# A minibinder and its interface with an Actinoplanes lipoprotein

Our target is a lipoprotein from Actinoplanes, possibly just one domain of it.

Target sequence: MLVTALAVAGCDGGKDDVETKTIDDAKAVVQARAESVAGQLGGVLTRPSLLDAPCTGRRGESGGDGVYFIQGGYQVALPAAEHVATAARVRDEWKAAGWTITDNRTIGTTAILAATTPDEFKVHLESTVQGSALALLVYSPCYGSPSGGNHAAWQ

Starting minibinder: MKRIRATLSDADIEAIVKAFKDSRAYLGWPFLEGDTWALYFHDNPDADPMNVDDRVVLVLTPA

Here is the predicted structure of the unmutated complex.
């Protein structure tokens, strides 16, 4: 079975061909977006995790490496008491920047905020389990690999 | 979001975290917070990564 790796997660806007970008450049763009969000939060990124994943099903590719997206995962330290108010402020900043809010929930002191950018990044903030930070997840749009290199095996 | 909690020995936690990182669990990312690991992933490869309800977190606490 093809890994339908959330294949439309960041890139299925409908009409355009995927942009070509090397994996290193795609990771750099995700890192830069994440740093900008950390600045909005008043903090810095910690514990970065940048992984490429296939955009399966797009353009007929199957199990292949050619079309991919980057998942960036980070923590930004923030006391638990500040999570809900910070998420509300950042939500308003994202709306003002033209981002589309796709999730905005509060469960007790847990904040959840997610949006899609006009250039098709997906950005997610969520209180960590113990509440010492916000988890920040950034998903790039789908890119085409210019050299067709293989990625690590995906399940 | 589904939360699965386990209290395990330090050795078992270390082994699970290593296996999680080595397996490249689908859209997986590990967070360490104090002595507690949170291992996030999606257990459905068709899930929207932004859909919190489809995300799983495995919370590992030392015994």
């Amino acid at each position: 079975m093809l890994v339908t790796a959330l294949a439309v997660a960041g890139c299925d806007g409908g009409k355009d061909d995927v942009e070509t970008k090397t994996i290193d450049d795609a990771k750099a763009v995700v890192q830069a977006r994440a740093e900008s969000v950390a600045g909005q939060l008043g903090g810095v990124l910690t514990r970065p995790s940048l992984l490429d994943a296939p955009c399966t099903g797009r353009r007929g590719e199957s199990g292949g490496d050619g079309v991919y997206f980057i998942q960036g995962g980070y923590q930004v330290a923030l006391p638990a008491a500040e999570h809900v108010a910070t998420a509300a402020r950042v939500r308003d900043e994202w709306k003002a920047a033209g981002w589309t809010i796709t999730d905005n929930r509060t469960i007790g002191t847990t904040a959840i905020l997610a949006a899609t950018t006009p250039d098709e990044f997906k950005v997610h903030l969520e209180s960590t389990v113990q509440g010492s930070a916000l988890a920040l997840l950034v998903y790039s749009p789908c890119y085409g690999s210019p050299s067709g290199g293989n990625h690590a095996a995906w399940q | 979001m589904k939360r699965i909690r386990a209290t395990l020995s330090d050795a078992d936690i270390e082994a699970i975290v290593k296996a999680f990182k080595d397996s490249r669990a689908y859209l997986g990312w590990p967070f360490l917070e104090g002595d507690t690991w949170a291992l996030y992933f999606h257990d459905n490869p068709d899930a929207d990564p932004m859909n919190v309800d489809d995300r799983v977190v495995l919370v590992l606490t030392p015994a």

The structures and binding outcomes here are all computed predictions, with no measurements behind them.

## The binder's loops and neighbouring strands

Let's begin with A25R, which replaces a binder loop alanine that has no lasting contact with the target. If this mutation goes ahead, the template, our best design so far, is predicted to be roughly matched as a binder. The arginine only grazes the target's W154, probably too lightly to matter, so we keep A25.

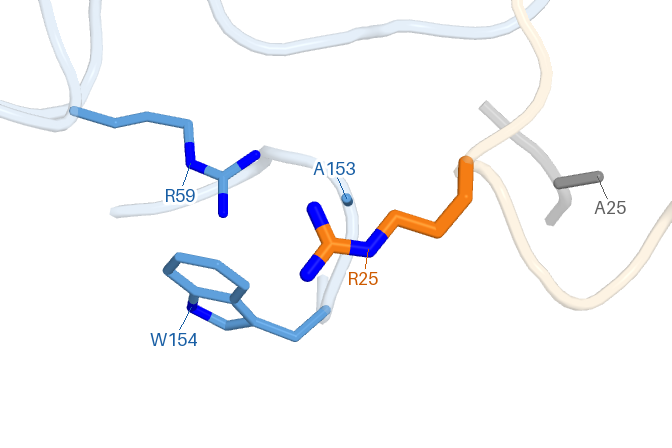
A25R near target R59, A153 and W154, with the old side chain in gray, the new one in orange and target residues in blue. Here and below, any dashes link polar atoms that lie close in one sampled model; the text goes by what most predictions agree on, which may be fewer bonds.

In another binder loop, D53E lengthens an aspartate that forms a salt bridge with the target's R105. The computed binding call is essentially no change. The glutamate finds no steady partner, which suggests that this bridge contributes little. D53 stays.

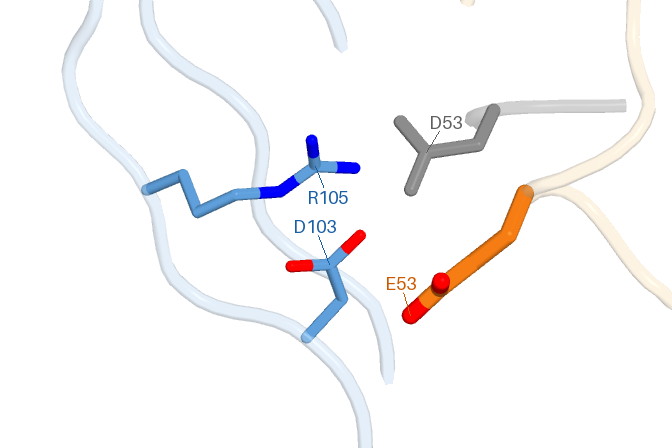
D53E beside target D103 and R105.

Now take E33Q with V59L. On binder strand 2, E33 hydrogen bonds to the target's T128 and S132 and to its backbone from Q130 to S132. On strand 4, V59 rests against target V129. For this pair, predicted binding is lower. The variant cannot be placed reliably on the target, and we drop it. Backbone amides and hydroxyls suit a carboxylate, so losing the charge may be the trouble, although V59L could contribute.

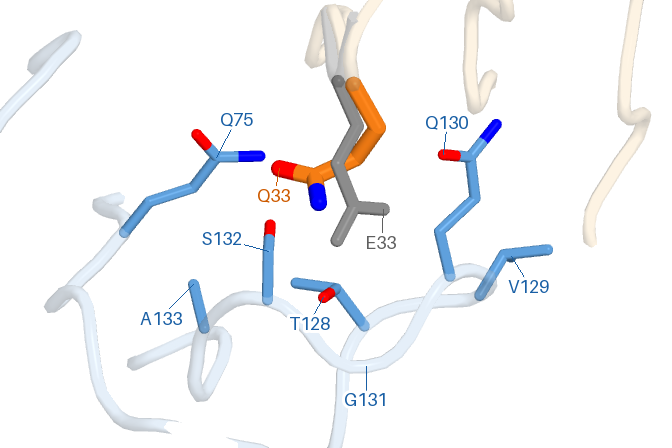
E33Q laid onto the earlier pose, with target Q75 and T128 through A133.

G28H adds a side chain to a binder loop glycine whose backbone hydrogen bonds to target Q71. It would seem that this leaves predicted affinity about where it was. The histidine merely brushes Q71, so the position apparently tolerates some change. We stay with glycine.

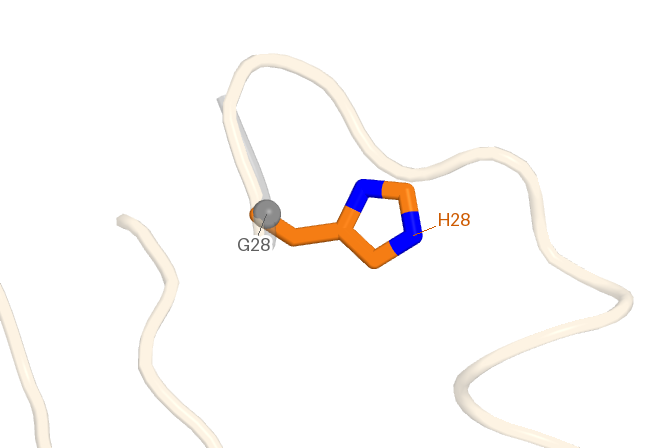
G28H, with no target residue near enough to draw.

Next come W29K and M50L together. The binder's W29, on strand 2, lies against target L137, while its loop residue M50 touches target A114, K122, V123, H124 and Y139. If these mutations go ahead, the template is expected to remain the better binder. No dependable pose emerges, and neither is kept. Putting a charge against leucine is a plausible cost, but we cannot separate the two effects.

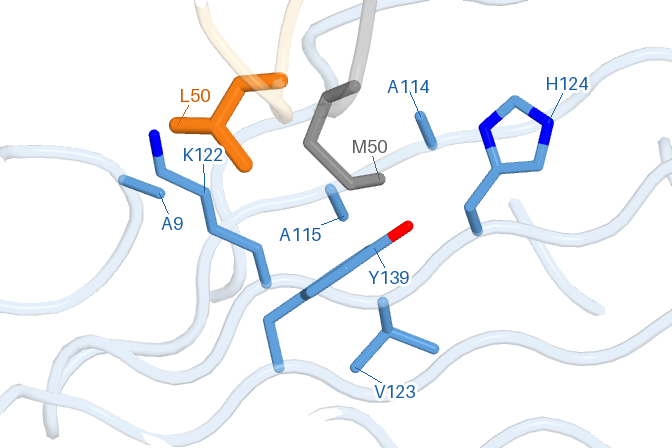
M50L laid onto the earlier pose, near target A114, K122, V123, H124 and Y139.

## Strand 2 and the loop leading into it

Consider L27G with Q32's position changed as well, by L32Q. The binder's loop residue L27 leans on target F69 and Q71, and its backbone hydrogen bonds to Q71. L32, on strand 2, only skims target R47 and Q75. The predicted binding call is a gain, and this variant becomes the template.

The pose shifts. G27 hardly reaches target Q71 and Y139, but Q32 hydrogen bonds to target R47 and, through its own backbone, to Q75. The binder's W29 and F31 also pick up target Y139 and L137, respectively. A polar partner for arginine and a more pliable loop may both help.

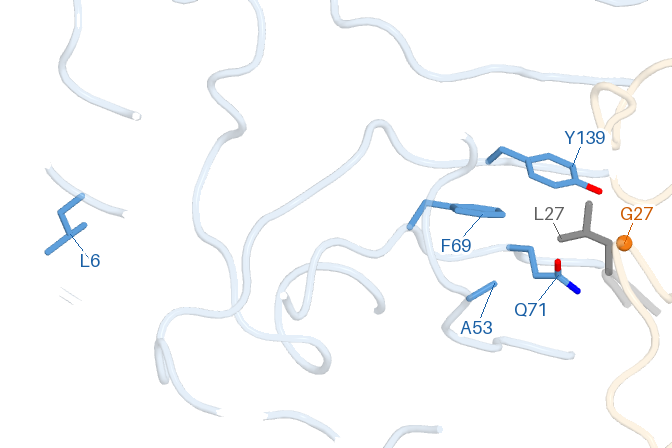
L27G among target residues including F69, Q71 and Y139.

G27P puts proline in place of that new glycine, with its faint contacts to target Q71 and Y139. For G27P, modelled binding is much lower, and we keep glycine. There is no trustworthy pose to inspect, but proline's ring restricts the backbone and may forbid the shape this loop needs.

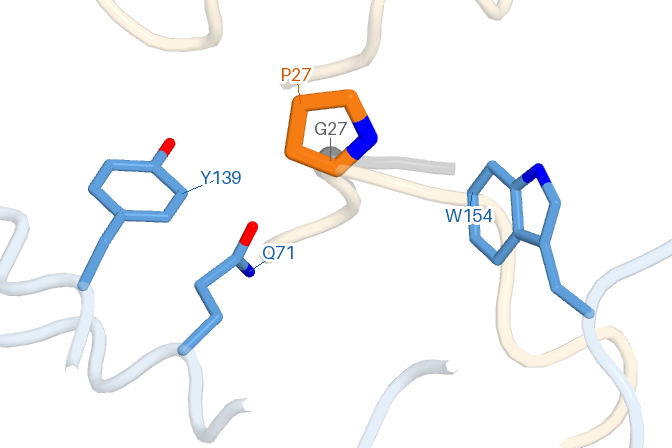
G27P with target Q71, Y139 and W154.

Back on strand 2, F31E puts an acid where the binder's phenylalanine sits against target Y74, Q75, A135 and L137. It would seem that this leaves predicted affinity far higher, and E31 joins the template.

The glutamate lies against target T128 and hydrogen bonds to the backbone of V129. Elsewhere, binder R24 meets target A152 and pairs backbone to backbone with Q155, while binder Y26 settles on target W154. In exchange, binder W29 leaves target G73 and Y139, and binder D48 loses its salt bridge to target K122. A likely reading is that a well-placed polar bond seats the whole binder better than the aromatic ring does.

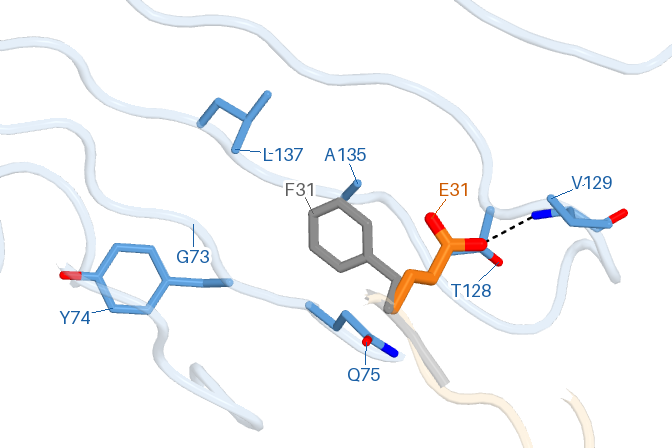
F31E with target Y74, Q75, T128, V129, A135 and L137.

Now we pair E31M with T36S. The binder's E31 holds target T128 and V129, and T36, on strand 3, touches and hydrogen bonds to target Q130. With both mutations made, the template is predicted to be the better binder by far, and it stands.

M31 contacts target Q75, T128 and A135 without the backbone bond, and S36 scarcely reaches Q130. Binder E33 adds a backbone bond to Q130, but binder P30 and A38 lose target S49 and V129, respectively. Methionine probably cannot replace the carboxylate, though the smaller serine may share the blame.

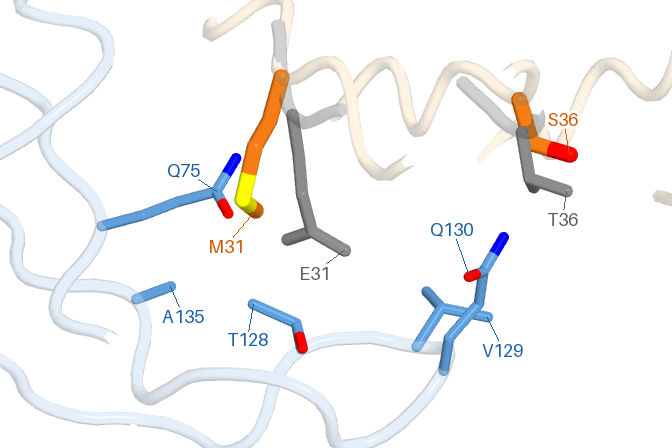
E31M and T36S with target Q75, T128, V129, Q130 and A135.

What about R24M? This binder loop arginine rests on target L51 and A152 and hydrogen bonds to the backbones of D52 and Q155. The computed binding call is a large loss, so R24 remains. We get no convincing pose. Methionine offers a long, greasy chain, so what is missing is presumably arginine's charged, hydrogen-bonding tip.

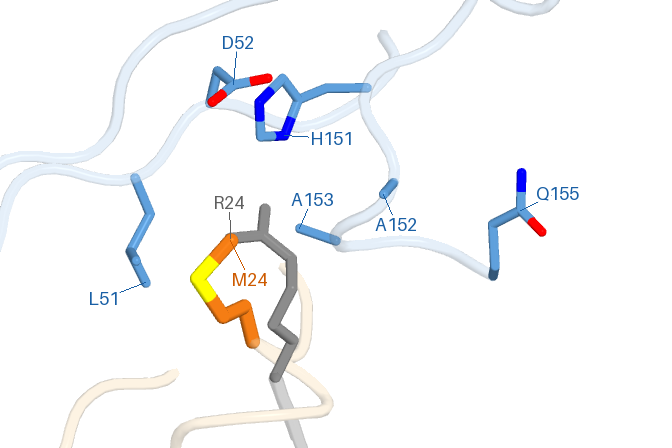
R24M near target L51, D52, A152 and Q155.

Q32L restores the binder's original leucine where glutamine touches target R47 and hydrogen bonds to R47 and Q75. For this reversal, predicted binding is lower. Leucine still lies against R47, and its backbone bonds to R47 and Q75, but its side chain cannot hydrogen bond. That suggests the glutamine amide is useful in its own right, and we retain it.

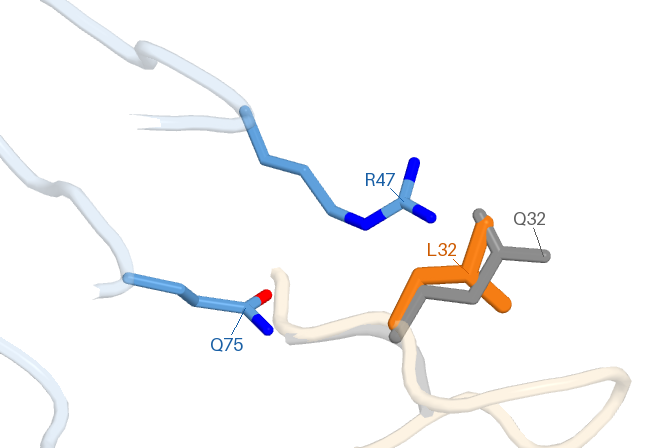
Q32L beside target R47 and Q75.

## The target surface from K122 to V129

Here we combine E31F with M50F. The binder's E31 engages target T128 and V129, while its M50 lies on target K122 and Y139. The pair would seem to leave computed affinity far lower, and neither is adopted.

F50 keeps methionine's partners, while F31 turns to target Q75, A135 and L137. Binder W29 regains target Y139, but the binder loses R24's backbone bond to Q155, P30's contact with S49 and Q32's packing against R47. Given what F31E does alone, position 31 is the likelier cause.

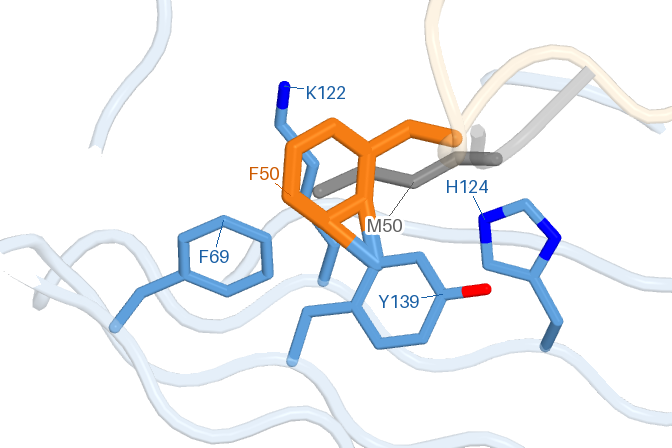
M50F with target F69, K122, H124 and Y139.

E31K reverses the charge that the binder presents to target T128 and the V129 backbone. If it goes ahead, the template is expected to be much the better binder, so E31 stays. No reliable placement is found. Lysine's side chain cannot accept a hydrogen bond, which suggests that being long and polar is not enough here.

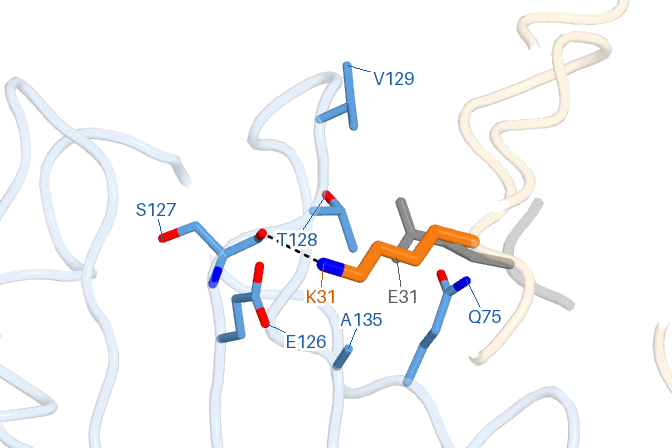
E31K near target Q75, E126, T128 and V129.

M50T puts a short hydroxyl side chain where the binder's methionine touches target K122 and Y139. The modelled binding call is a gain, and T50 enters the template. Threonine keeps both partners and adds a hydrogen bond to K122. Binder D48 recovers its salt bridge with that lysine, and binder R55 hydrogen bonds to target Y139. The smaller residue may let these polar groups draw together.

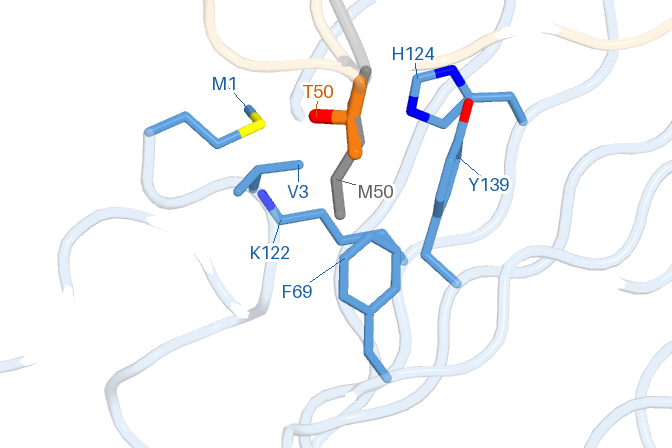
M50T among target residues including K122, H124 and Y139.

## Strand 2 and the contact loops

R24W brings an aromatic ring to the binder position that touches target L51 and A152, bonds to the D52 and Q155 backbones, and now also forms a salt bridge with D52. For R24W, expected binding is far lower, and arginine is retained. The pose is uncertain, but tryptophan, like methionine, lacks the positive charge that probably suits the target's aspartate.

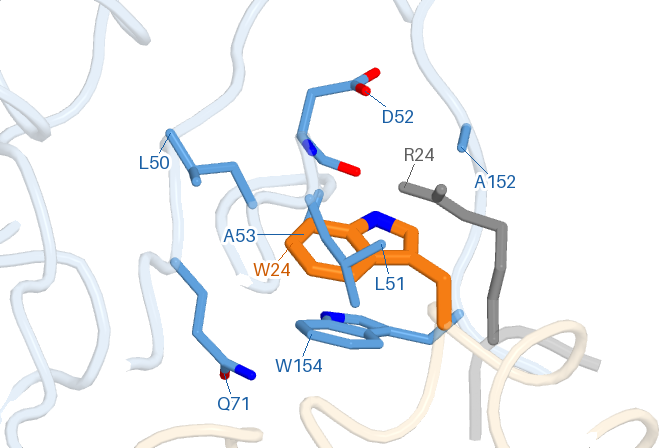
R24W laid onto the earlier pose, near target L51, D52, A152 and W154.

Take G27I together with Q32L. The binder's G27 lightly brushes target Q71 and W154, and its Q32 bonds to target R47 and Q75. It would seem that these mutations leave predicted affinity much lower, and we take neither. No credible pose results. Q32L is already unfavorable alone in the previous template, and a branched residue at 27 may add strain.

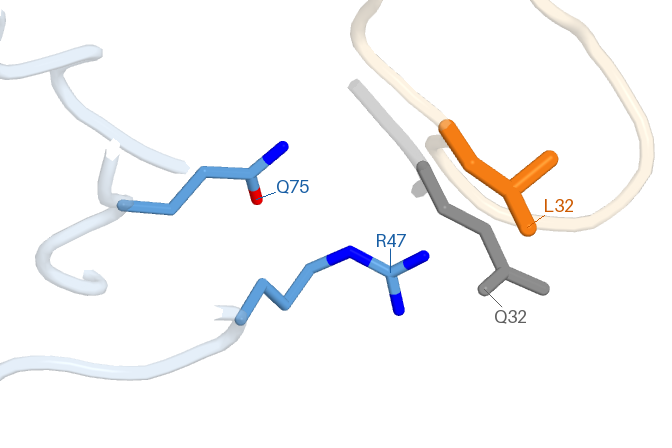
Q32L, from the variant that also carries G27I, with target R47 and Q75.

Another variant joins E31I and T50M, replacing the binder residues that hydrogen bond to the target's V129 backbone and K122. If both go ahead, the template is predicted to bind far better than the variant, so it stands.

I31 touches target Q75, and M50 rests on K122 and Y139, with both hydrogen bonds gone. Binder W29 gains target A135, and binder T36 bonds to target Q130. However, the binder loses Q32's backbone bond to R47, A38's contact with V129 and D48's bridge to K122. Each mutation removes a polar contact that looks useful, so both probably contribute.

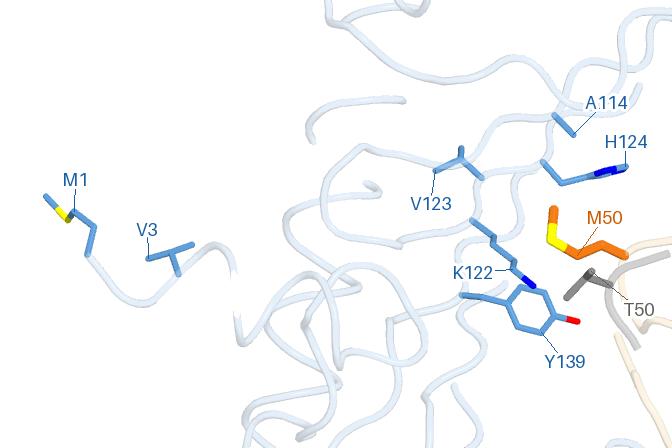
T50M near target A114, K122, V123, H124 and Y139.

Now consider G27A with E33Y. The binder's G27 just grazes target Q71 and W154, while its E33 hydrogen bonds along the target loop from T128 to S132. The predicted binding call is a large loss, and the template is unchanged. Without a secure pose, contacts cannot tell us why. Tyrosine may fit poorly in a loop suited to a carboxylate, and alanine may restrict the binder's backbone.

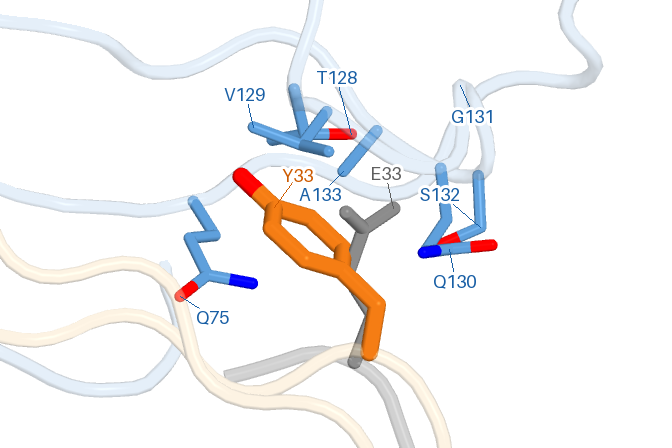
E33Y laid onto the earlier pose, with target Q75 and T128 through A133.

## The interface as a whole

The best design carries L27G, F31E, L32Q and M50T. Its interface is modelled with confidence, and it is predicted to bind far better than the starting design.

Final minibinder: MKRIRATLSDADIEAIVKAFKDSRAYGGWPEQEGDTWALYFHDNPDADPTNVDDRVVLVLTPA

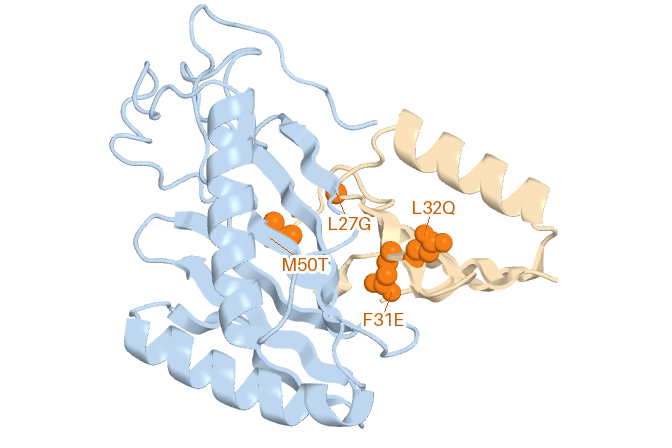
The final complex, with the target in pale blue, the binder in pale orange and side chains that differ from the start as orange spheres.

So what does this target want? The predictions favor a polar stretch on binder strand 2: glutamates at 31 and 33 facing the target loop from T128 to S132, and glutamine at 32 facing target R47. The evidence is strongest for E31, while E33 is only ever changed alongside another residue.

In the binder's loops, they favor arginine at 24 against target D52, glycine at 27, and a small hydrogen-bonding threonine at 50 against target K122. Around these, the modelled binder keeps nonpolar contacts: Y26 on target W154, W29 on L137, V52 on I112, and A38 and V59 on V129.

The predictions argue against hydrophobic or positive side chains at binder position 31, hydrophobic replacements at 24, proline at 27 and leucine at 32. At 31, 32 and 50 alike, they prefer a side chain that makes a specific hydrogen bond to one that simply covers the surface.